Client: The target is peptide-methionine (R)-S-oxide reductase from Actinomycetes: MTDFNLIADAEWRKRLSPEEYHVLRQGGTEPPGIGKYTNTTTEGVYSCRACGTELFRSTEKFESHCGWPSFFSPADSGKVIERQDTSLGMVRTEVLCANCGSHLGHVFAGEGYDTPTDLRYCINSICLDLDERPLE

The starting design is a 72-residue minibinder: GEEEEKKKKKRRKLRRLLNIAYQLRAMLEDLIEFYIEYPGEITPEEAIELAKFILKMMKKVRRQMIEVLKSR

Predicted structure:
């Protein structure tokens, strides 16, 4: 069992492309509208690109028209960590992979979407790998 | 009533636009940081084109905010 908290920064730079490293390990954001999963409706499971743990399922994905993949809930509440992000002079809630600590994106509340939670996990596509399969 | 529901939809739209604006601002900063930290991964021309795209989207969001504030 790999303990991803023990992986050195130099090893992450080997495992990930520069773009992946910038987002997953340095907290960057991919451009809106061009991420490979922004408009995807394919059935399946979205796993963390850095460590492979399951994070989201297609059943929680919804169309928000914001330019990034949107989920109203993670697969399990223990799969992500949420923390305050006050960078750039604004307050947002950062979403991290609970298994490896990689930055995934942000979560927004109270936007009035017709979903069970009224939360929008706004996740960078580059942080995810989709395993396409029927969900029963 | 109908007037209260209309005001709620307006506030929801503005909140969504504000959150998009936050993300676009963060991305413009991230683009420059990426260009600095990873020399050679993107060309200056590619960085300029992406920055123009981000700025265009920011302008669009600002216009949409104004239109919502004007109401209908």
């Amino acid at each position: 069992m790999t303990d991803f908290n023990l992986i050195a920064d130099a090893e992450w730079r080997k495992r990930l492309s520069p773009e992946e490293y910038h987002v997953l390990r340095q907290g960057g954001t991919e451009p809106p509208g061009i991420g490979k999963y922004t408009n995807t409706t394919t059935e399946g499971v979205y796993s963390c690109r850095a460590c492979g743990t399951e994070l989201f399922r297609s059943t929680e994905k919804f169309e928000s028209h914001c330019g990034w993949p949107s989920f109203f809930s993670p697969a399990d509440s223990g799969k992500v960590i949420e923390r305050q992000d006050t960078s750039l002079g604004m307050v947002r809630t950062e979403v991290l992979c609970a298994n490896c600590g990689s930055h995934l994106g942000h979560v927004f509340a109270g936007e009035g979407y017709d979903t069970p939670t009224d939360l929008r996990y706004c996740i960078n596509s580059i942080c995810l790998d989709l395993d396409e399969r029927p969900l029963e | 009533g109908e007037e209260e529901e209309k005001k709620k939809k307006k506030r929801r739209k503005l909140r969504r636009l504000l959150n998009i604006a936050y993300q676009l601002r963060a991305m413009l900063e991230d683009l420059i940081e990426f260009y600095i930290e990873y020399p050679g991964e993107i060309t200056p021309e590619e960085a300029i084109e992406l920055a123009k795209f981000i700025l265009k989207m920011m302008k669009k969001v600002r216009r949409q905010m104004i239109e919502v504030l004007k109401s209908r």

Consultant: Every structure and outcome here reflects a computed prediction of the interface, not a laboratory measurement.

Client: I only have budget for variants that improve binding. Does Y38F in the binder qualify?

Consultant: It qualifies; predicted binding goes up. This loop residue loses its hydrogen bond to target Q26, but keeps target P18 and gains packing against Y21. That patch seems to suit a plain aromatic ring. This variant becomes the baseline.

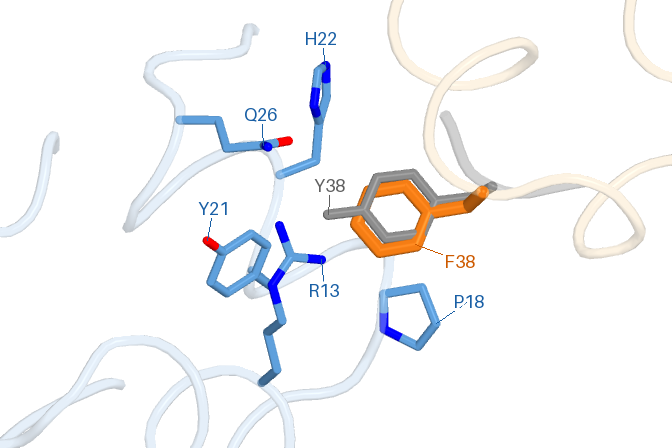
Y38F near target P18, Y21 and Q26, with the old side chain gray, the new one orange and target residues blue. These views use one predicted model apiece and draw its polar contacts as dashes; the text follows the consensus of the predictions, so the two can differ.

Client: Can Y22Q with E29V be regarded as beneficial for engaging the target?

Consultant: No, the pair is predicted to be inconsequential. In the binder's first helix, position 22 still touches target M90 and position 29 still touches target L88, although binder R25 loses M90. These contacts appear tolerant of different chemistry. The baseline stays.

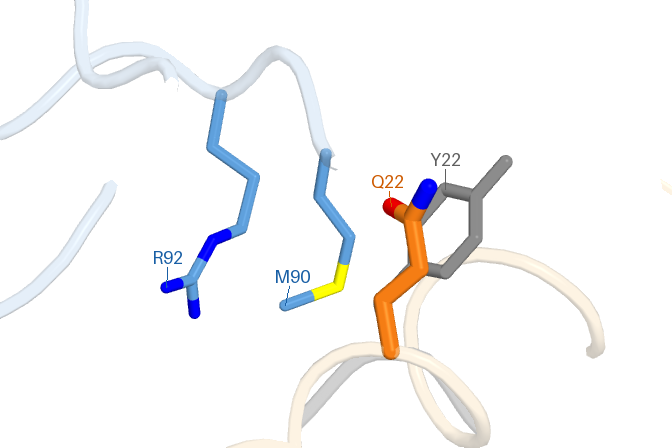
Y22Q beside target M90 and R92.

Client: Suppose I introduce Q23R and F53L. What happens to binding?

Consultant: Predicted binding decreases, so neither is kept. Binder R23 retains target W68 and F108, adding hydrogen bonds to N124 and the C122 backbone. In the second helix, however, L53 loses target P32, which binder M57 picks up. Binder L50 also leaves target P31, and binder R25 loses contacts with target L88 and M90. Those losses may outweigh the new bonds, though neither mutation is isolated.

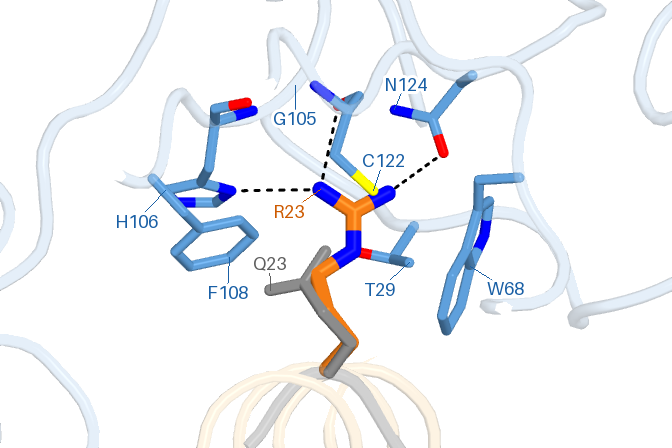
Q23R among target W68, F108, C122 and N124.

Client: Is the R16I and D30E variant an upgrade or a downgrade?

Consultant: A large predicted downgrade, and it is dropped. In the baseline's first helix, R16 hydrogen-bonds to the backbone of target E111 and G112, while D30 bonds to target T29. The variant cannot be placed reliably. Isoleucine's side chain cannot make arginine's bonds, and glutamate may be too long, so either could be responsible.

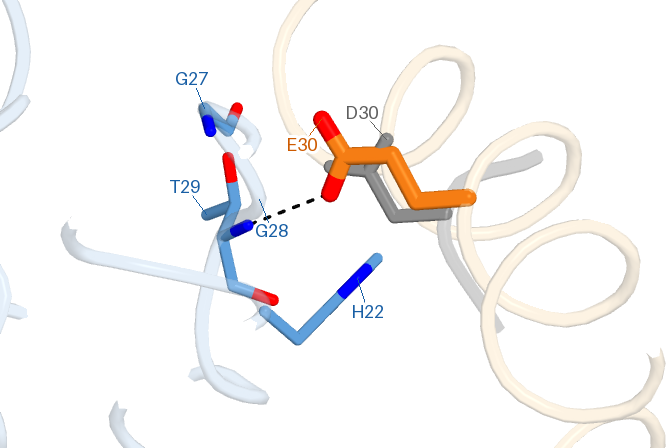
D30E near target H22, G28 and T29.

Client: Do E41K and F53L together earn a place in my budget?

Consultant: They don't; predicted binding goes down. Binder loop residue E41 rests on target P18 near the negatively charged E19, so lysine might look attractive, but no dependable binding arrangement emerges. Both variants containing F53L fare worse, which hints that losing the ring against target P32 is costly. The baseline holds.

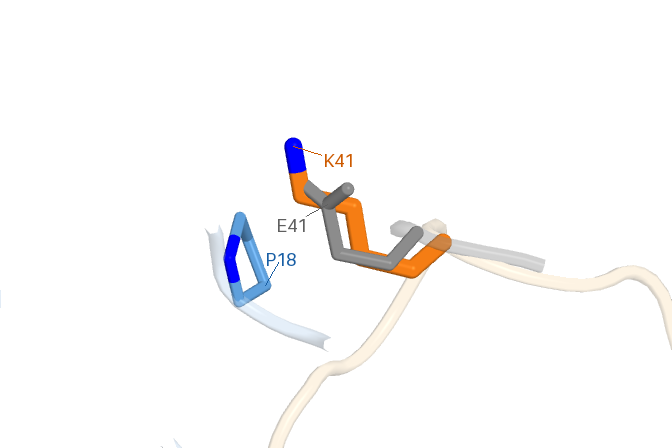
E41K beside target P18.

Client: Would R15K with I20V benefit engagement?

Consultant: No, modelled binding is about the same, and neither is kept. In the first helix, position 15 shifts its hydrogen bond from the backbone of target G110 to that of A109, and valine touches target C66 as isoleucine does. These conservative mutations seem to do the same jobs.

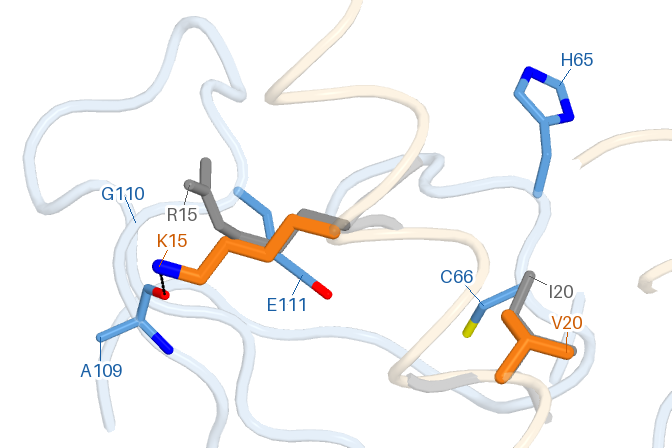
R15K and I20V with target C66, A109, G110 and E111.

Client: What happens if I introduce R25F and F38M?

Consultant: Predicted binding decreases sharply, so the baseline stands. Binder R25, in the first helix, bonds to the backbone of target L88 and lies against L88 and M90, while binder F38 covers target P18 and Y21. The variant removes both the hydrogen-bond donor and the loop's ring, but its placement is too uncertain to show which matters.

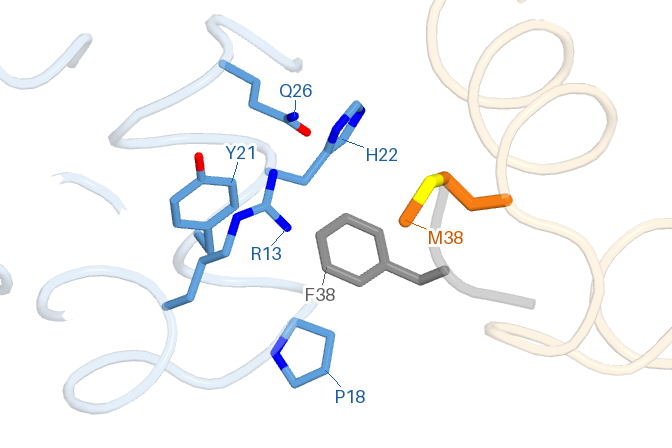
F38M near target P18 and Y21, with the variant superimposed on the earlier design's pose.

Client: Is F38W with L50A an upgrade or a downgrade?

Consultant: A predicted downgrade, so it is set aside. Tryptophan keeps target P18 and Y21 and also reaches R13, but alanine in the second helix no longer reaches target P31. Elsewhere, binder M27 gains target W68 and binder R15 loses target E111. Losing leucine's packing is a plausible cost, though tryptophan's bulk could contribute.

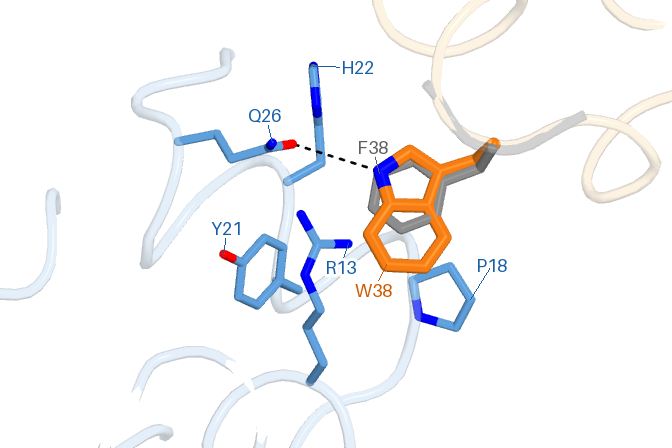
F38W with target R13, P18 and Y21.

Client: Does E37P qualify as an improvement?

Consultant: It doesn't; computed binding goes down, and E37 stays. Proline removes the salt bridge to target R13. Binder F34 and E41 also lose target P18, and binder F38 loses target Y21. Lacking a backbone amide hydrogen, proline may distort the end of the first helix and displace its neighbours.

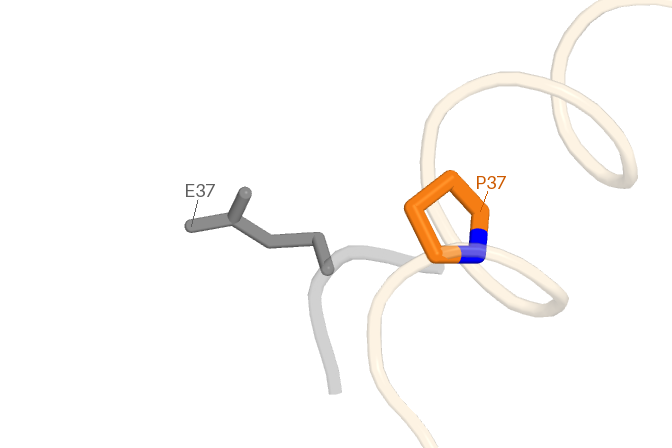
E37P, with the old binder superimposed on the new pose.

Client: Can R12K with D30S be considered beneficial?

Consultant: Yes, it is predicted to be beneficial, and becomes the baseline. Binder K12, early in the first helix, keeps the packing against target E111 and G112. Binder S30 trades a hydrogen bond with the side chain of target T29 for an additional one with H22, retaining the T29 backbone bond. Binder R25 loses its bond to target L88. A small, neutral serine may fit better against the target loop, but the mutations are not separated.

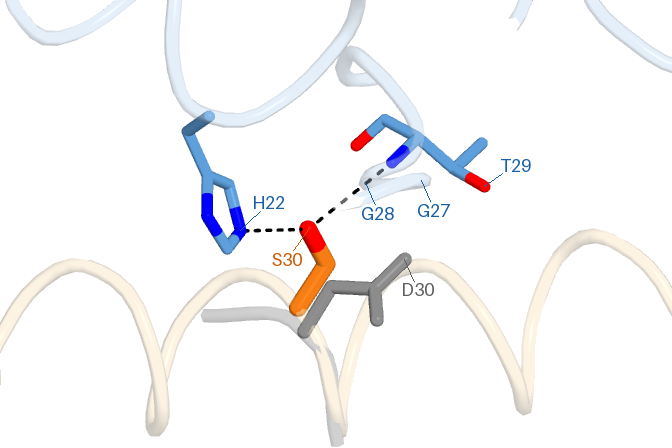
D30S near target H22, G28 and T29.

Client: Say I add R25F and F53M. How does binding respond?

Consultant: Predicted binding increases, and both join the baseline. Binder F25 gives up target M90 and has no lasting partner, while position 53 moves from target P32 to I34. Binder M27 exchanges target E30 for W68, and binder M57 gains target C66. Flexible methionine may permit better hydrophobic packing, though either mutation could contribute. R25F is tolerated here, which casts suspicion on F38M in the earlier pairing, albeit on a different baseline.

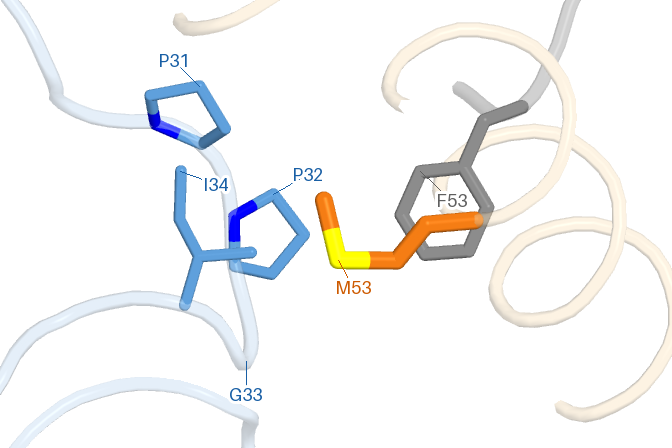
F53M beside target P31, P32 and I34.

Client: Is Q23E with L50Y a step up or down?

Consultant: Neither; it is a predicted sideways move. Binder E23 keeps target W68, adds F108 and C122, and forms a salt bridge with R120. Binder Y50 still meets target P31. However, binder L24 loses target P32 and binder M57 loses target C66, so gains and losses may cancel. The baseline is unchanged.

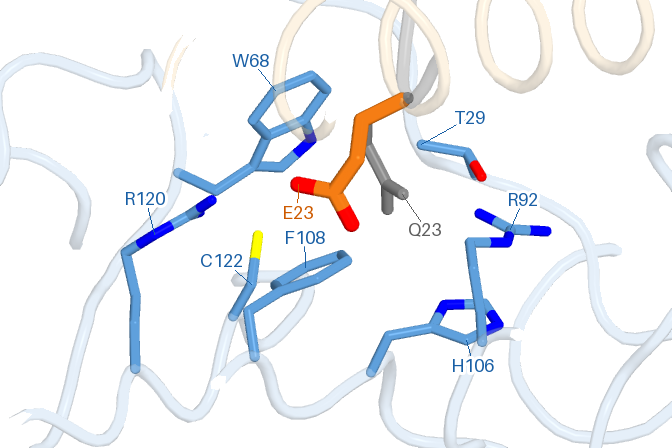
Q23E among target W68, F108, R120 and C122.

Client: Would L24K with K56R be worth my budget?

Consultant: It wouldn't; predicted binding falls steeply, and both are discarded. Binder L24, in the first helix, sits against target P32, whereas K56 in the second has no stable target contact. The variant has no trustworthy pose, but the old contacts make L24K the likelier cause.

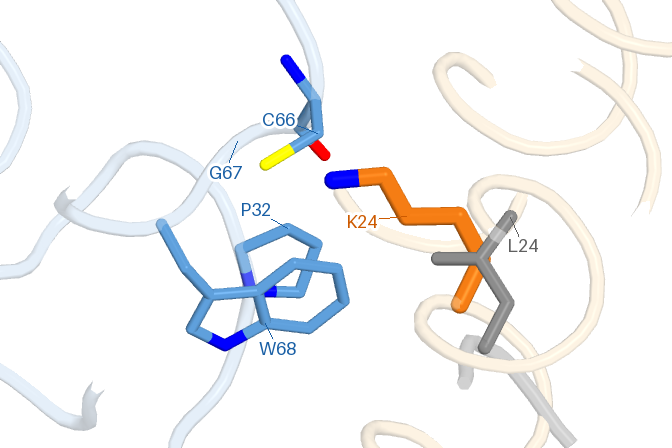
L24K near target P32, C66 and W68, with the double variant overlaid on the earlier design's pose.

Client: Is L24K beneficial on its own?

Consultant: No, it is predicted to be strongly detrimental, so L24 stays. Again the binder cannot be placed with confidence, showing that this mutation suffices without K56R. Lysine probably puts a charge where leucine makes nonpolar contact with target P32.

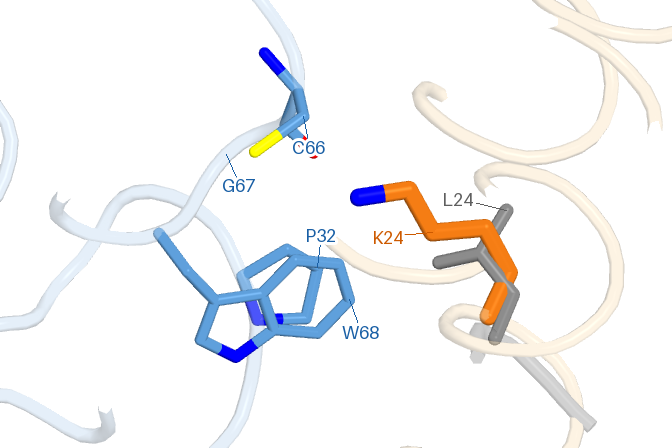
L24K alone near target P32, C66 and W68, overlaid on the earlier design's pose.

Client: If I introduce E37Q, what happens?

Consultant: Predicted binding stays put, as does the baseline. Glutamine loses the salt bridge to target R13 but keeps the hydrogen bond to Q26, and binder Y22 gains target L88. The charge seems dispensable, suggesting that proline's penalty here comes more from its shape.

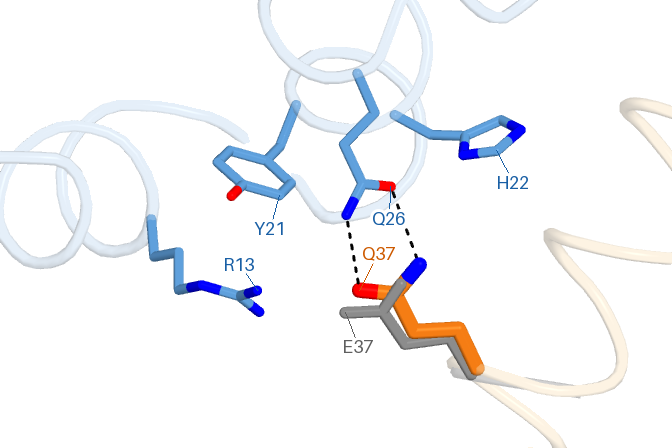
E37Q with target R13 and Q26.

Client: For binding, is M27A an upgrade or a downgrade?

Consultant: A predicted upgrade, and it is kept. Methionine in the first helix presses against target T29, P31, P32 and W68, which alanine only grazes. Meanwhile binder S30, F38 and I54 gain packing against target T29, Y21 and P32 respectively, although S30 loses a bond to target H22 and binder M57 leaves target C66. Removing bulk may let the surrounding residues settle more snugly.

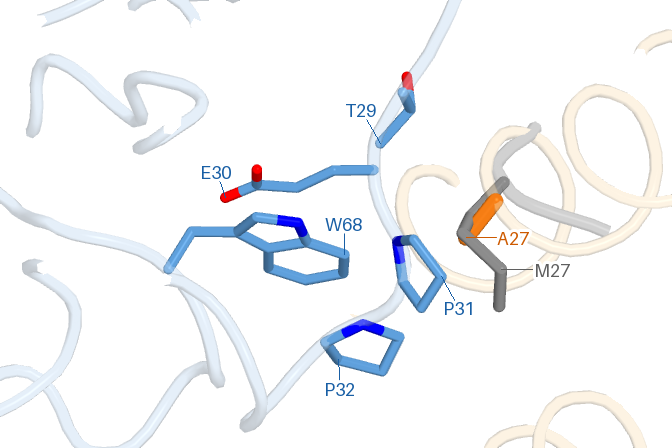
M27A facing target T29, E30, P31, P32 and W68.

Client: Which design is best overall?

Consultant: The one carrying R12K, R25F, M27A, D30S, Y38F and F53M, predicted to bind far better than the start: GEEEEKKKKKRKKLRRLLNIAYQLFAALESLIEFYIEFPGEITPEEAIELAKMILKMMKKVRRQMIEVLKSR

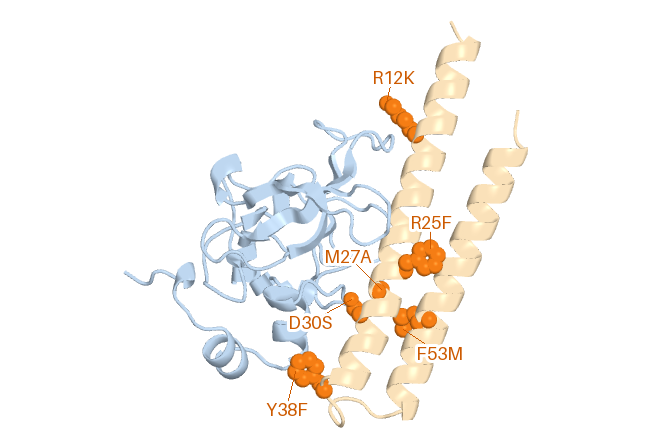
The final complex, with the target pale blue, the binder pale orange and side chains that differ from the start as orange spheres.

Client: What does this target want from a binder?

Consultant: The predictions favor nonpolar packing around target P31, P32, I34 and W68, supplied by binder L24, L50, M53, I54 and M57, with a small residue at 27. They also favor phenylalanine over tyrosine at binder 38, against target P18 and Y21, with binder F34 alongside.

Polar contacts complete the modelled interface. Binder R15 and R16 bond to the target backbone from G110 to G112, binder N19 to target E111, and binder Q23 to target R92. The favored design has a small polar serine at 30, while position 37 accepts glutamate or glutamine for bonding to target Q26.

The predictions argue most clearly against lysine at binder 24 and proline at 37. R16I, Q23R, D30E, F38M, F38W, E41K, L50A and F53L warrant caution, though each appears only in a pair. Extra hydrogen bonds or salt bridges bring no predicted gain in the variants where packing on the target's P31 and P32 is also disturbed.